The target was a MafI family immunity protein from Neisseria.

Target sequence: MKTLEKRMKALDKRIMKFGKSLEGRLDARLIESALDYIHYSERFLAFEILCTYIEDFDVRLTEQESREISFINKEFEIESTSD

Starting nanobody, numbered sequentially along the chain: EVQLLESGGGEVQPGGSLRLSCAASGFTPSIIPDSWYRQAPGKQREWVSVILDDGYTVYAESVKGRFTISRDNAKNTLYLQMSSLRAEDTAVYYCARLDYRGSRSIFKSWGQGTLVTVKP

The two are predicted to dock like this:
């Protein structure tokens, strides 16, 4: 319980850092709007919206950013199986 | 589940104007951005415009200055005002919304599409 909660709060920080790294390649207001969902405990929605924008705006990701997406998706799979 | 229905498509001359509508029906608790996309024959679907809950808008460069997205929350209807239409704007136009039901239940809901043809 507390271990999972701590892991998910760390995931929130990773998603926020990932979203901010897109500044300059994605409209800053769109980034801000997506990340705001984390403040409403909607981390999955925030990340899914960012991924939608990455696709729609043809944001070219670095190799590290692509690995970050993979890591975050794996973290959501772990949370899903713990429910 | 939200259902989306586009209308207002048709045939126009170059330089003409059309206003597309997207009526949403069903229960809509969504606070998620509303978008227009289009798909020309033989091409992949491409994003056209998005409007946020606070009214902030972003457009694809190919339509910027010619298209205007807007929303009427009372009618639960999304609009796309198209002007200065060109042959390359010929496409089926779709509205789309992320349908969020909580607990990781996110789906992109699409309308059936409305055809816009800009004739030479």
């Amino acid at each position: 319980m507390k271990t999972l909660e701590k892991r998910m709060k760390a995931l929130d920080k990773r998603i926020m850092k990932f979203g901010k790294s897109l500044e300059g390649r994605l409209d800053a207001r769109l980034i801000e709007s997506a990340l705001d969902y984390i403040h409403y405990s909607e981390r999955f929605l925030a990340f899914e919206i960012l991924c939608t924008y990455i696709e729609d705006f043809d944001v070219r990701l670095t190799e590290q950013e692509s690995r970050e997406i993979s890591f975050i998706n794996k973290e959501f799979e772990i949370e899903s199986t713990s429910d | 589940e939200v259902q989306l229905l586009e209308s207002g498509g048709g045939e126009v001359q170059p330089g003409g104007s059309l206003r597309l509508s997207c009526a949403a029906s069903g229960f809509t608790p969504s606070i998620i951005p509303d978008s227009w996309y289009r798909q020309a024959p033989g091409k992949q679907r491409e994003w056209v415009s998005v409007i946020l809950d606070d009214g902030y808008t972003v457009y694809a460069e190919s339509v910027k200055g010619r298209f205007t997205i807007s929303r009427d929350n009372a009618k639960n209807t999304l609009y796309l005002q198209m002007s200065s239409l060109r042959a390359e704007d010929t496409a089926v136009y779709y509205c789309a919304r992320l349908d969020y039901r909580g607990s990781r239940s996110i789906f992109k809901s699409w309308g059936q599409g409305t055809l816009v043809t800009v004739k030479p």

All structures and outcomes described here were computed, and none was measured in an experiment.

The first mutant made three edits in the nanobody's CDR3 loop: Y100K, S103R and I106V. Y100 had hydrogen-bonded to the target's E42 and touched L45, S103 had no lasting contact, and I106 lay against target F44, L45 and E48. The mutant ranked about the same as the starting design, which remained the reference. K100 formed a salt bridge with E42 but lost L45, R103 grazed F44, and V106 kept the isoleucine's partners. The gains and losses may have cancelled.

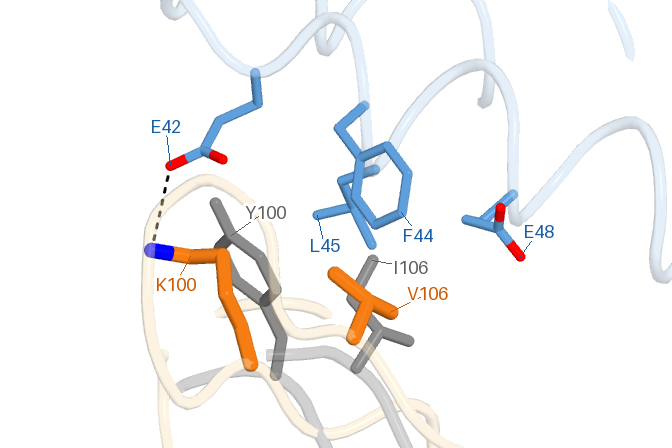
I106V and Y100K beside target E42, F44, L45 and E48, with old side chains in gray, new ones in orange and target residues in blue. In every panel, a dashed line is a polar contact in that particular model; the text goes by what most predictions agree on, which may be fewer bonds.

Next came D54E in CDR2 and L98Y in CDR3. D54 had formed a salt bridge with target R29, while L98 rested on target I49. This pair was predicted to bind worse. E54 preserved the bridge, and Y98 kept I49 while adding a hydrogen bond to target T52, but the binder's V58 lost touch with target F57. These contacts do not clearly explain the decline.

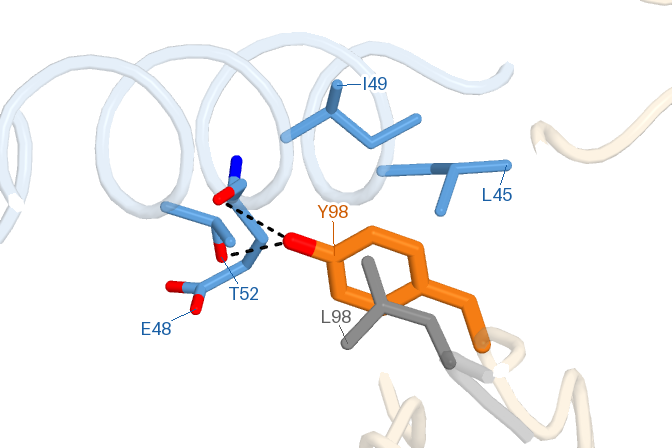
L98Y among target L45, E48, I49 and T52.

Another mutant combined P33S in CDR1, V58F in CDR2, L98D and Y100N. On the target, P33 had brushed Y53, V58 had touched L30 and F57, L98 had met I49, and Y100 had engaged E42 and L45. It ranked worse. F58 lay against D27, R29 and L30, away from F57, while the serine made no stable contact, D98 lost I49 and N100 lost E42. Placing a carboxylate near hydrophobic I49 was one plausible cost among several.

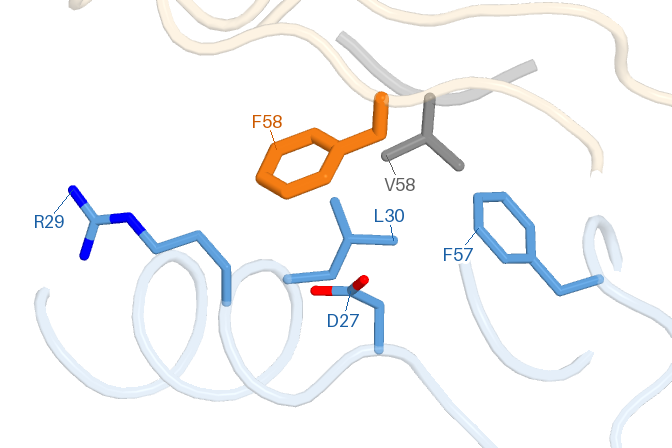
V58F with target D27, R29, L30 and F57.

I31H, Y100Q and R104K were tried together. I31 had rested against target Y37 with a backbone hydrogen bond, and Y100 against target E42 and L45. R104 had touched target F44, F76 and S80, bonding to the F76 backbone and pairing with E79. Predicted binding was essentially unchanged. H31 kept both Y37 interactions, Q100 the E42 hydrogen bond, and K104 the E79 salt bridge. Preserving these polar links may have made up for their lost contacts with L45 and F76.

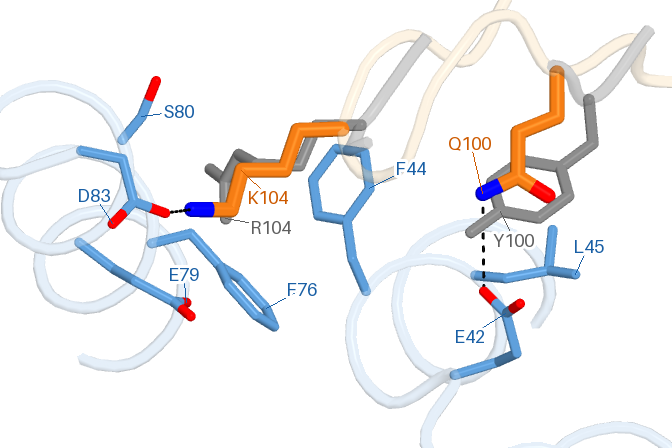
R104K and Y100Q near target E42, F44, L45, F76, E79 and S80.

The next edits were I31F and I32L in CDR1 and L52Y in CDR2. I31 had held target Y37, I32 had only skimmed it, and L52 had leaned on target L30. The mutant was a far poorer predicted binder. It could not be placed reliably on the target, so there were no new contacts to interpret. Crowding by the larger rings is one possibility.

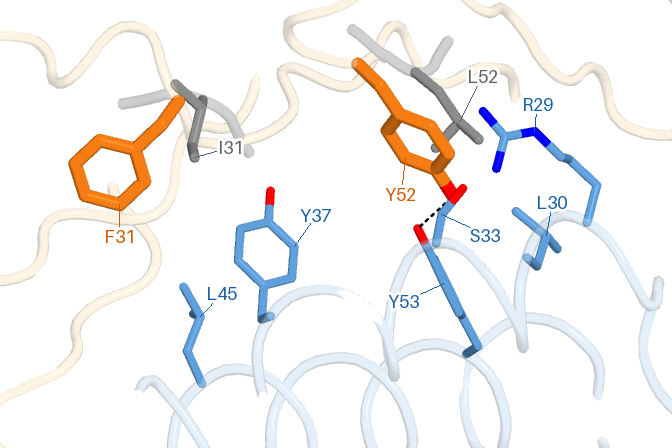
L52Y and I31F, shown with target R29, L30, S33, Y37 and Y53.

D53L and L98H replaced an aspartate at the fringe of target Y37 and the leucine that met target I49. Together they were expected to hurt binding greatly. Neither new side chain maintained contact with the target. Losing the hydrophobic contact with I49 may have contributed, although the two edits' effects could not be separated.

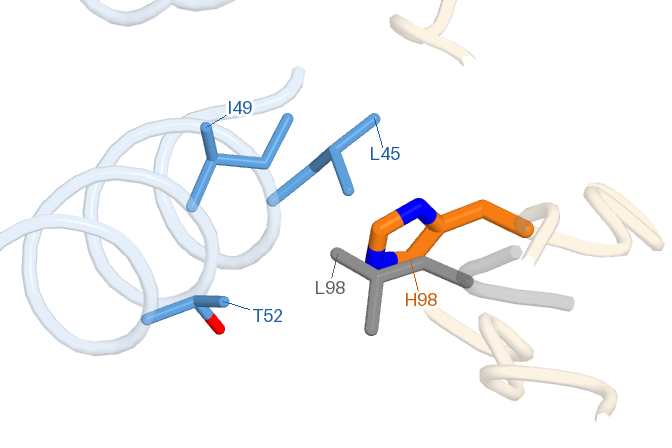
L98H beside target L45, I49 and T52.

V58E was then paired with L98F. The valine had touched target L30 and F57, and the leucine target I49. This mutant ranked far worse, and no dependable bound arrangement emerged. A possible reason is that glutamate brought a negative charge to a hydrophobic patch close to the target's acidic D27.

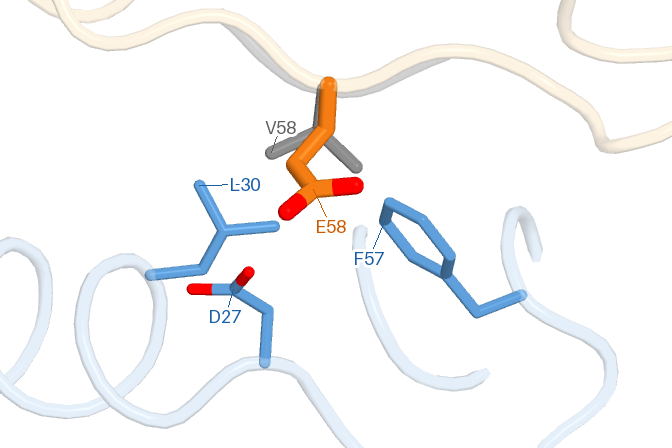
V58E laid onto the earlier design's pose, with target D27, L30 and F57.

P33F, L98F and R104W introduced three aromatic rings. P33 had scarcely reached target Y53, L98 had touched target I49, and R104 had engaged target F44, F76, E79 and S80. The mutant was predicted to bind better and became the reference, carrying all three edits forward. F33 settled against target T52 and Y53, F98 against I49 and T52, and W104 against F44, F76 and E79. The binder's I32 also reached I49. Broader nonpolar contact probably outweighed the loss of arginine's polar bonds. L98F was acceptable here, which casts more suspicion on V58E in the preceding mutant.

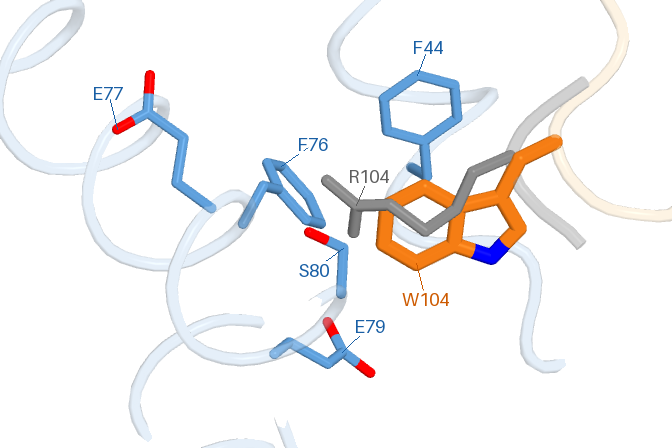
R104W among target F44, F76, E77, E79 and S80.

The same positions were then edited to F33M, F98V and W104M. The phenylalanines had covered target I49, T52 and Y53, and the tryptophan target F44, F76 and E79. This was expected to be a weaker binder. M33 retained only Y53, V98 had no persistent partner, and M104 lost E79. The smaller side chains apparently covered this surface less fully.

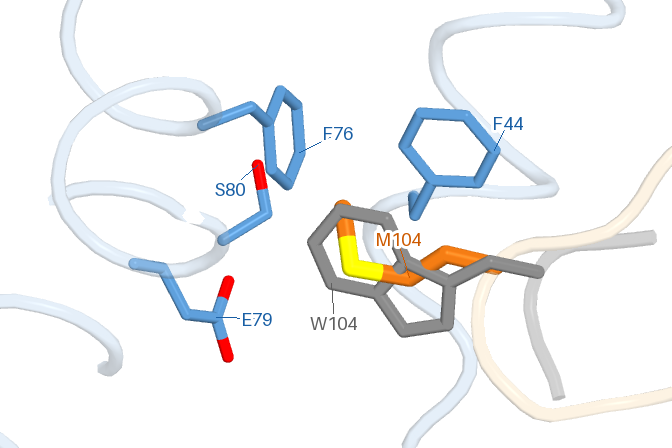
W104M with target F44, F76, E79 and S80.

V50F in CDR2 was combined with the earlier trio of Y100K, S103R and I106V. In the reference, V50 touched target F57, Y100 met target E42 and L45, S103 was unengaged, and I106 lay on target F44, L45 and E48. The mutant ranked better, and all four edits entered the reference. F50 spanned target Y53, D56 and F57, while V106 kept only E48. K100 formed a salt bridge with E42, and R103 formed one with target E79 despite sitting near the target's positive R43. Since the trio had been neutral before, F50 is a tempting explanation, but the background had also changed and the R103 bridge was new.

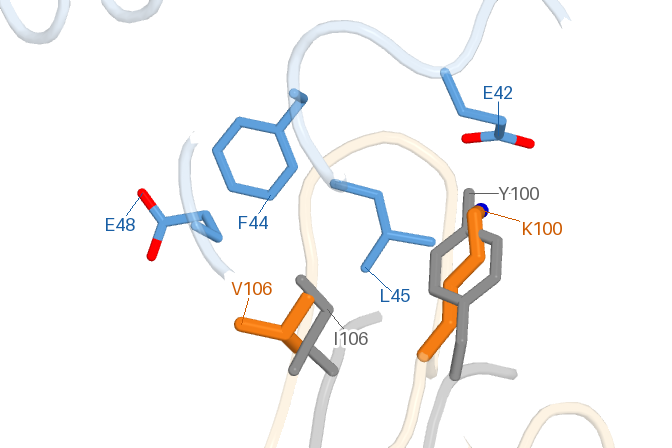
I106V and Y100K alongside target E42, F44, L45 and E48.

I31V, F50V and V58Q followed. By now I31 had no regular contact, whereas F50 covered target Y53, D56 and F57, and V58 touched target L30. The mutant ranked about level with the reference and was not kept. V50 only brushed L30, and Q58 hydrogen-bonded to target D27. That bond may have offset the missing ring, which was evidently dispensable in this combination.

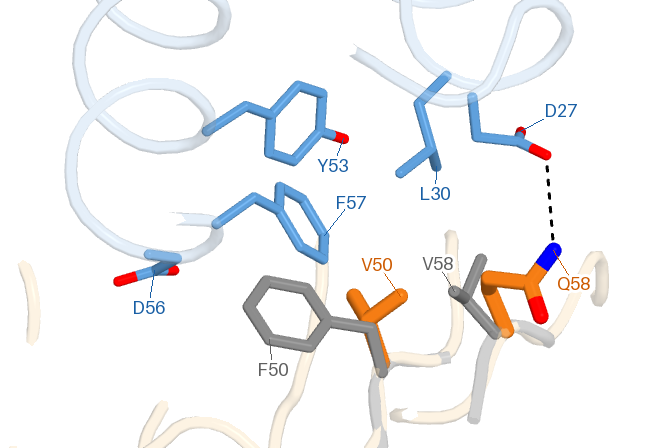
F50V and V58Q near target D27, L30, Y53, D56 and F57.

The next mutant carried F50M, Y56V and V106R. F50 had lain across target Y53, D56 and F57, and V106 against target E48. The binder's Y56 had hydrogen-bonded to target D27 while touching R29 and L30. The mutant was predicted to bind far worse. M50 kept only Y53, V56 kept only R29, and the salt bridge from binder D54 to R29 disappeared. R106 gained a bridge to E48, but this seemingly could not compensate for the weakened CDR2 contacts.

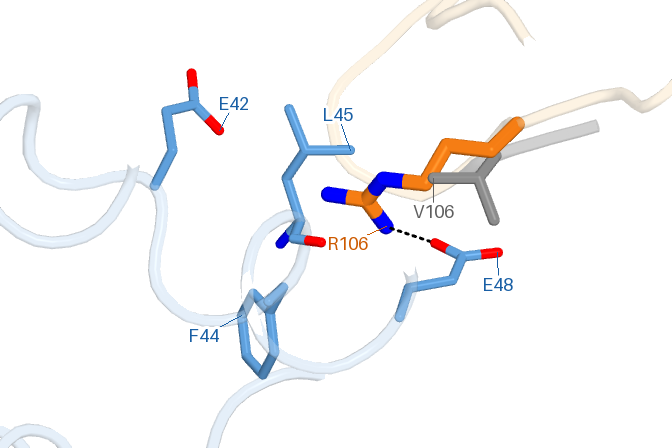
V106R beside target E42, F44, L45 and E48.

F33G, F50V, F98L and R103G each shortened a side chain. The three phenylalanines had together covered target I49, T52, Y53, D56 and F57, and R103 had paired with target E79. The result ranked far worse. The replacements made glancing contacts at most, the nanobody shifted, and its W104 lost target F76 and E79. This suggests that the rings collectively helped to seat the binder, although the added glycines may also have loosened its loops.

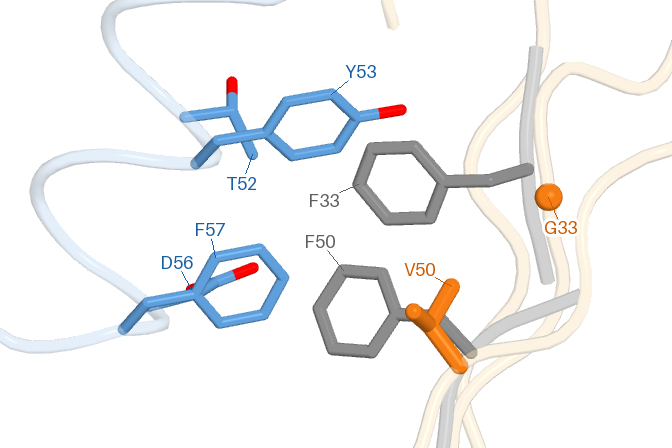
F50V and F33G with target T52, Y53, D56 and F57.

Y56F and S105G each removed a hydroxyl group. Y56 had hydrogen-bonded to target D27 and rested on R29 and L30, while S105 had only grazed target F44. This was expected to be a much weaker binder. F56 held on to R29 alone, and G105 had no stable partner. The tyrosine's bond to D27 probably helped position its ring, though extra flexibility from glycine could share the blame.

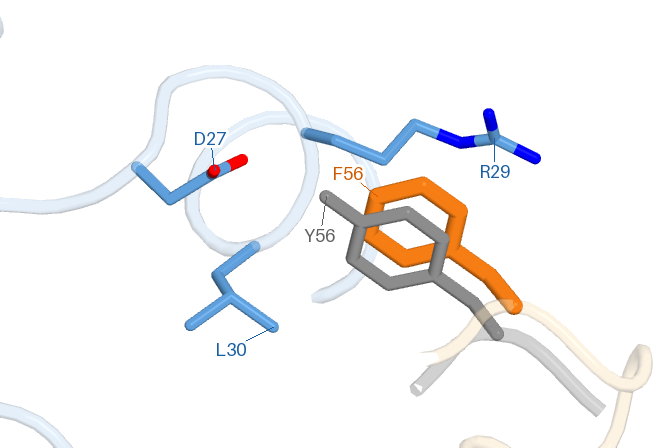
Y56F next to target D27, R29 and L30.

F50M returned in a mutant with W104H. F50 had contacted target Y53, D56 and F57, and W104 had spread over target F44, F76, E79 and S80. The edits were expected to hurt. M50 lost D56, and H104 retained only F44. Histidine's smaller, more polar ring likely could not span the patch that tryptophan had occupied.

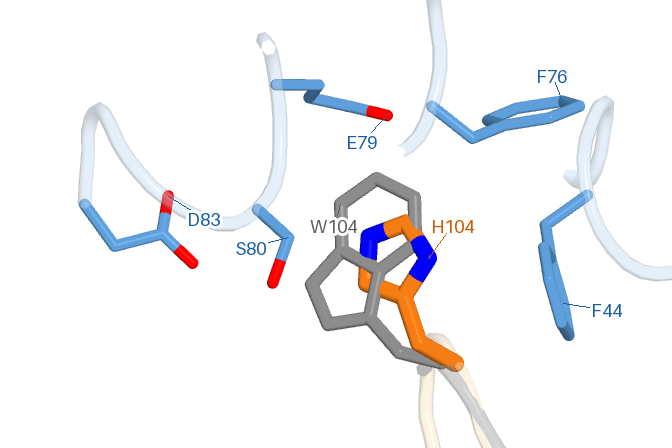
W104H among target F44, F76, E79, S80 and D83.

F33Y, Y56F and K100R each exchanged a residue for a close relative. On the target, F33 had touched T52 and Y53, Y56 had engaged D27, R29 and L30, and K100 had paired with E42 while touching L45. The mutant was a far poorer predicted binder. Y33 added a hydrogen bond to target D56, and R100 kept the E42 bridge, but F56 again lost D27 and L30. Binder D54 also lost its bridge to R29. The repeated pattern points toward Y56F, although that edit was never tested alone.

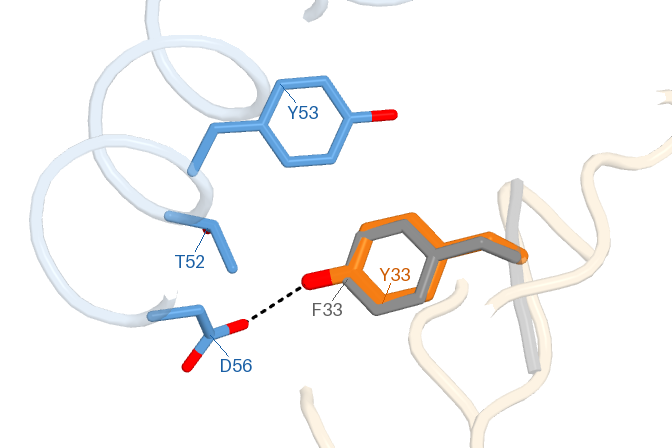
F33Y beside target T52, Y53 and D56.

F33T, F98H and R103D came next. The two rings had covered target I49, T52 and Y53, and the arginine had bridged to target E79. This combination was predicted to bind much worse. T33 kept only Y53, H98 lost I49 despite gaining a hydrogen bond to target D56, and D103 found no lasting partner. Binder F50 also lost Y53. Reduced hydrophobic contact and a negative charge facing an acidic region were both plausible causes.

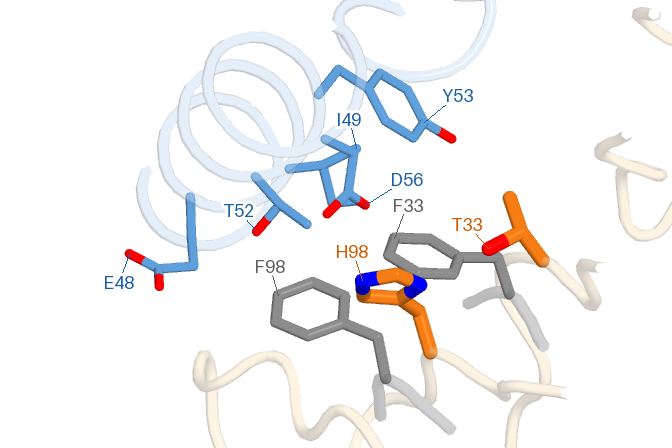
F98H and F33T with target E48, I49, T52, Y53 and D56.

L52I and V58N altered two CDR2 residues that both leaned on target L30. The mutant ranked worse. I52 made only faint contacts, N58 hydrogen-bonded to target D27, and the nanobody moved, with its F33 leaving target T52 and its F50 leaving target Y53. A close fit around L30 may have helped keep those rings in place.

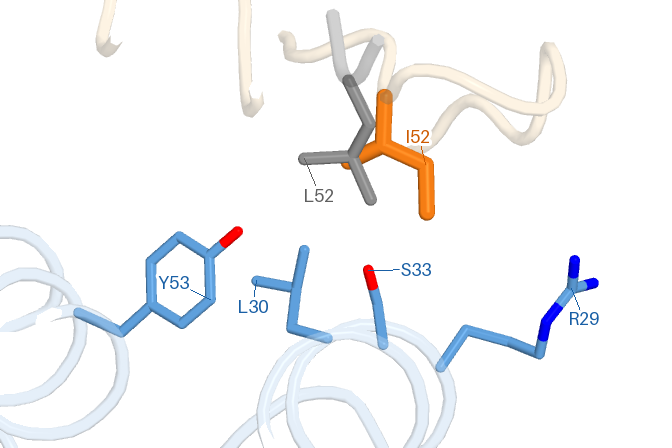
L52I near target R29, L30, S33 and Y53.

P29F and I31V changed two CDR1 residues, neither of which had a sustained contact with the target in the reference. The mutant was expected to be a stronger binder, and both edits were kept. F29 and V31 made no sustained contact either, so direct interactions do not explain the gain. Binder R103 no longer sat close to target R43, which hints at an indirect easing of charge repulsion.

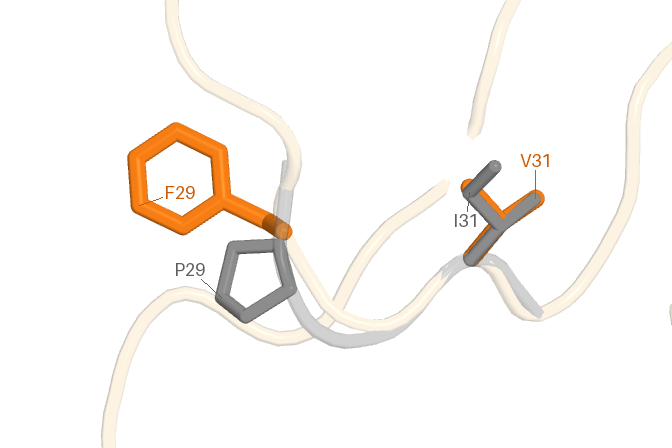
P29F and I31V, with no target residue close enough to be drawn.

That mutant was the best design overall. It carried P29F, I31V, P33F, V50F, L98F, Y100K, S103R, R104W and I106V, ranked far better than the starting nanobody, and had a confidently predicted interface.

Final sequence: EVQLLESGGGEVQPGGSLRLSCAASGFTFSVIFDSWYRQAPGKQREWVSFILDDGYTVYAESVKGRFTISRDNAKNTLYLQMSSLRAEDTAVYYCARFDKRGRWSVFKSWGQGTLVTVKP

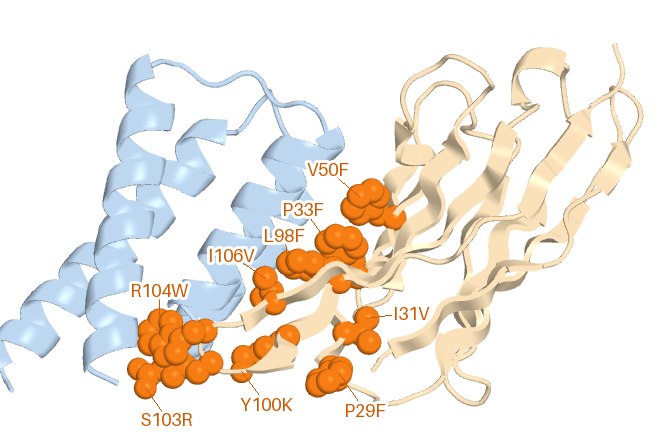
The whole final complex, with the target in pale blue, the binder in pale orange and side chains that differ from the start as orange spheres.

For this target, the predictions favored broad aromatic coverage of the helical surface formed by I49, T52, Y53 and F57. The binder supplied it with F33, F50 and F98, supported by I32 and the framework's W47, although F50 could be given up in a mutant that also carried Q58. A large ring, the binder's W104, suited a second patch around target F44 and F76. Target L30 was met by the binder's L52, V58 and Y56, and every mutant that replaced this tyrosine, losing its hydrogen bond to target D27, ranked far worse.

Around those patches, the favored design offered complementary charges. Binder K100 paired with target E42, binder R103 with target E79 and D83, and binder D54 with target R29. Target D56 took a salt bridge from the binder's K108 and a hydrogen bond from the binder's Y37.

Because the edits always came in groups, preferences at single positions remain inferences. With that caution, the predictions favored keeping tyrosine at binder position 56 and leucine at 52, avoiding acidic residues at 58, 98 and 103, and not trading the rings at 33, 98 and 104 for smaller or more polar side chains, even when the trade offered a new hydrogen bond.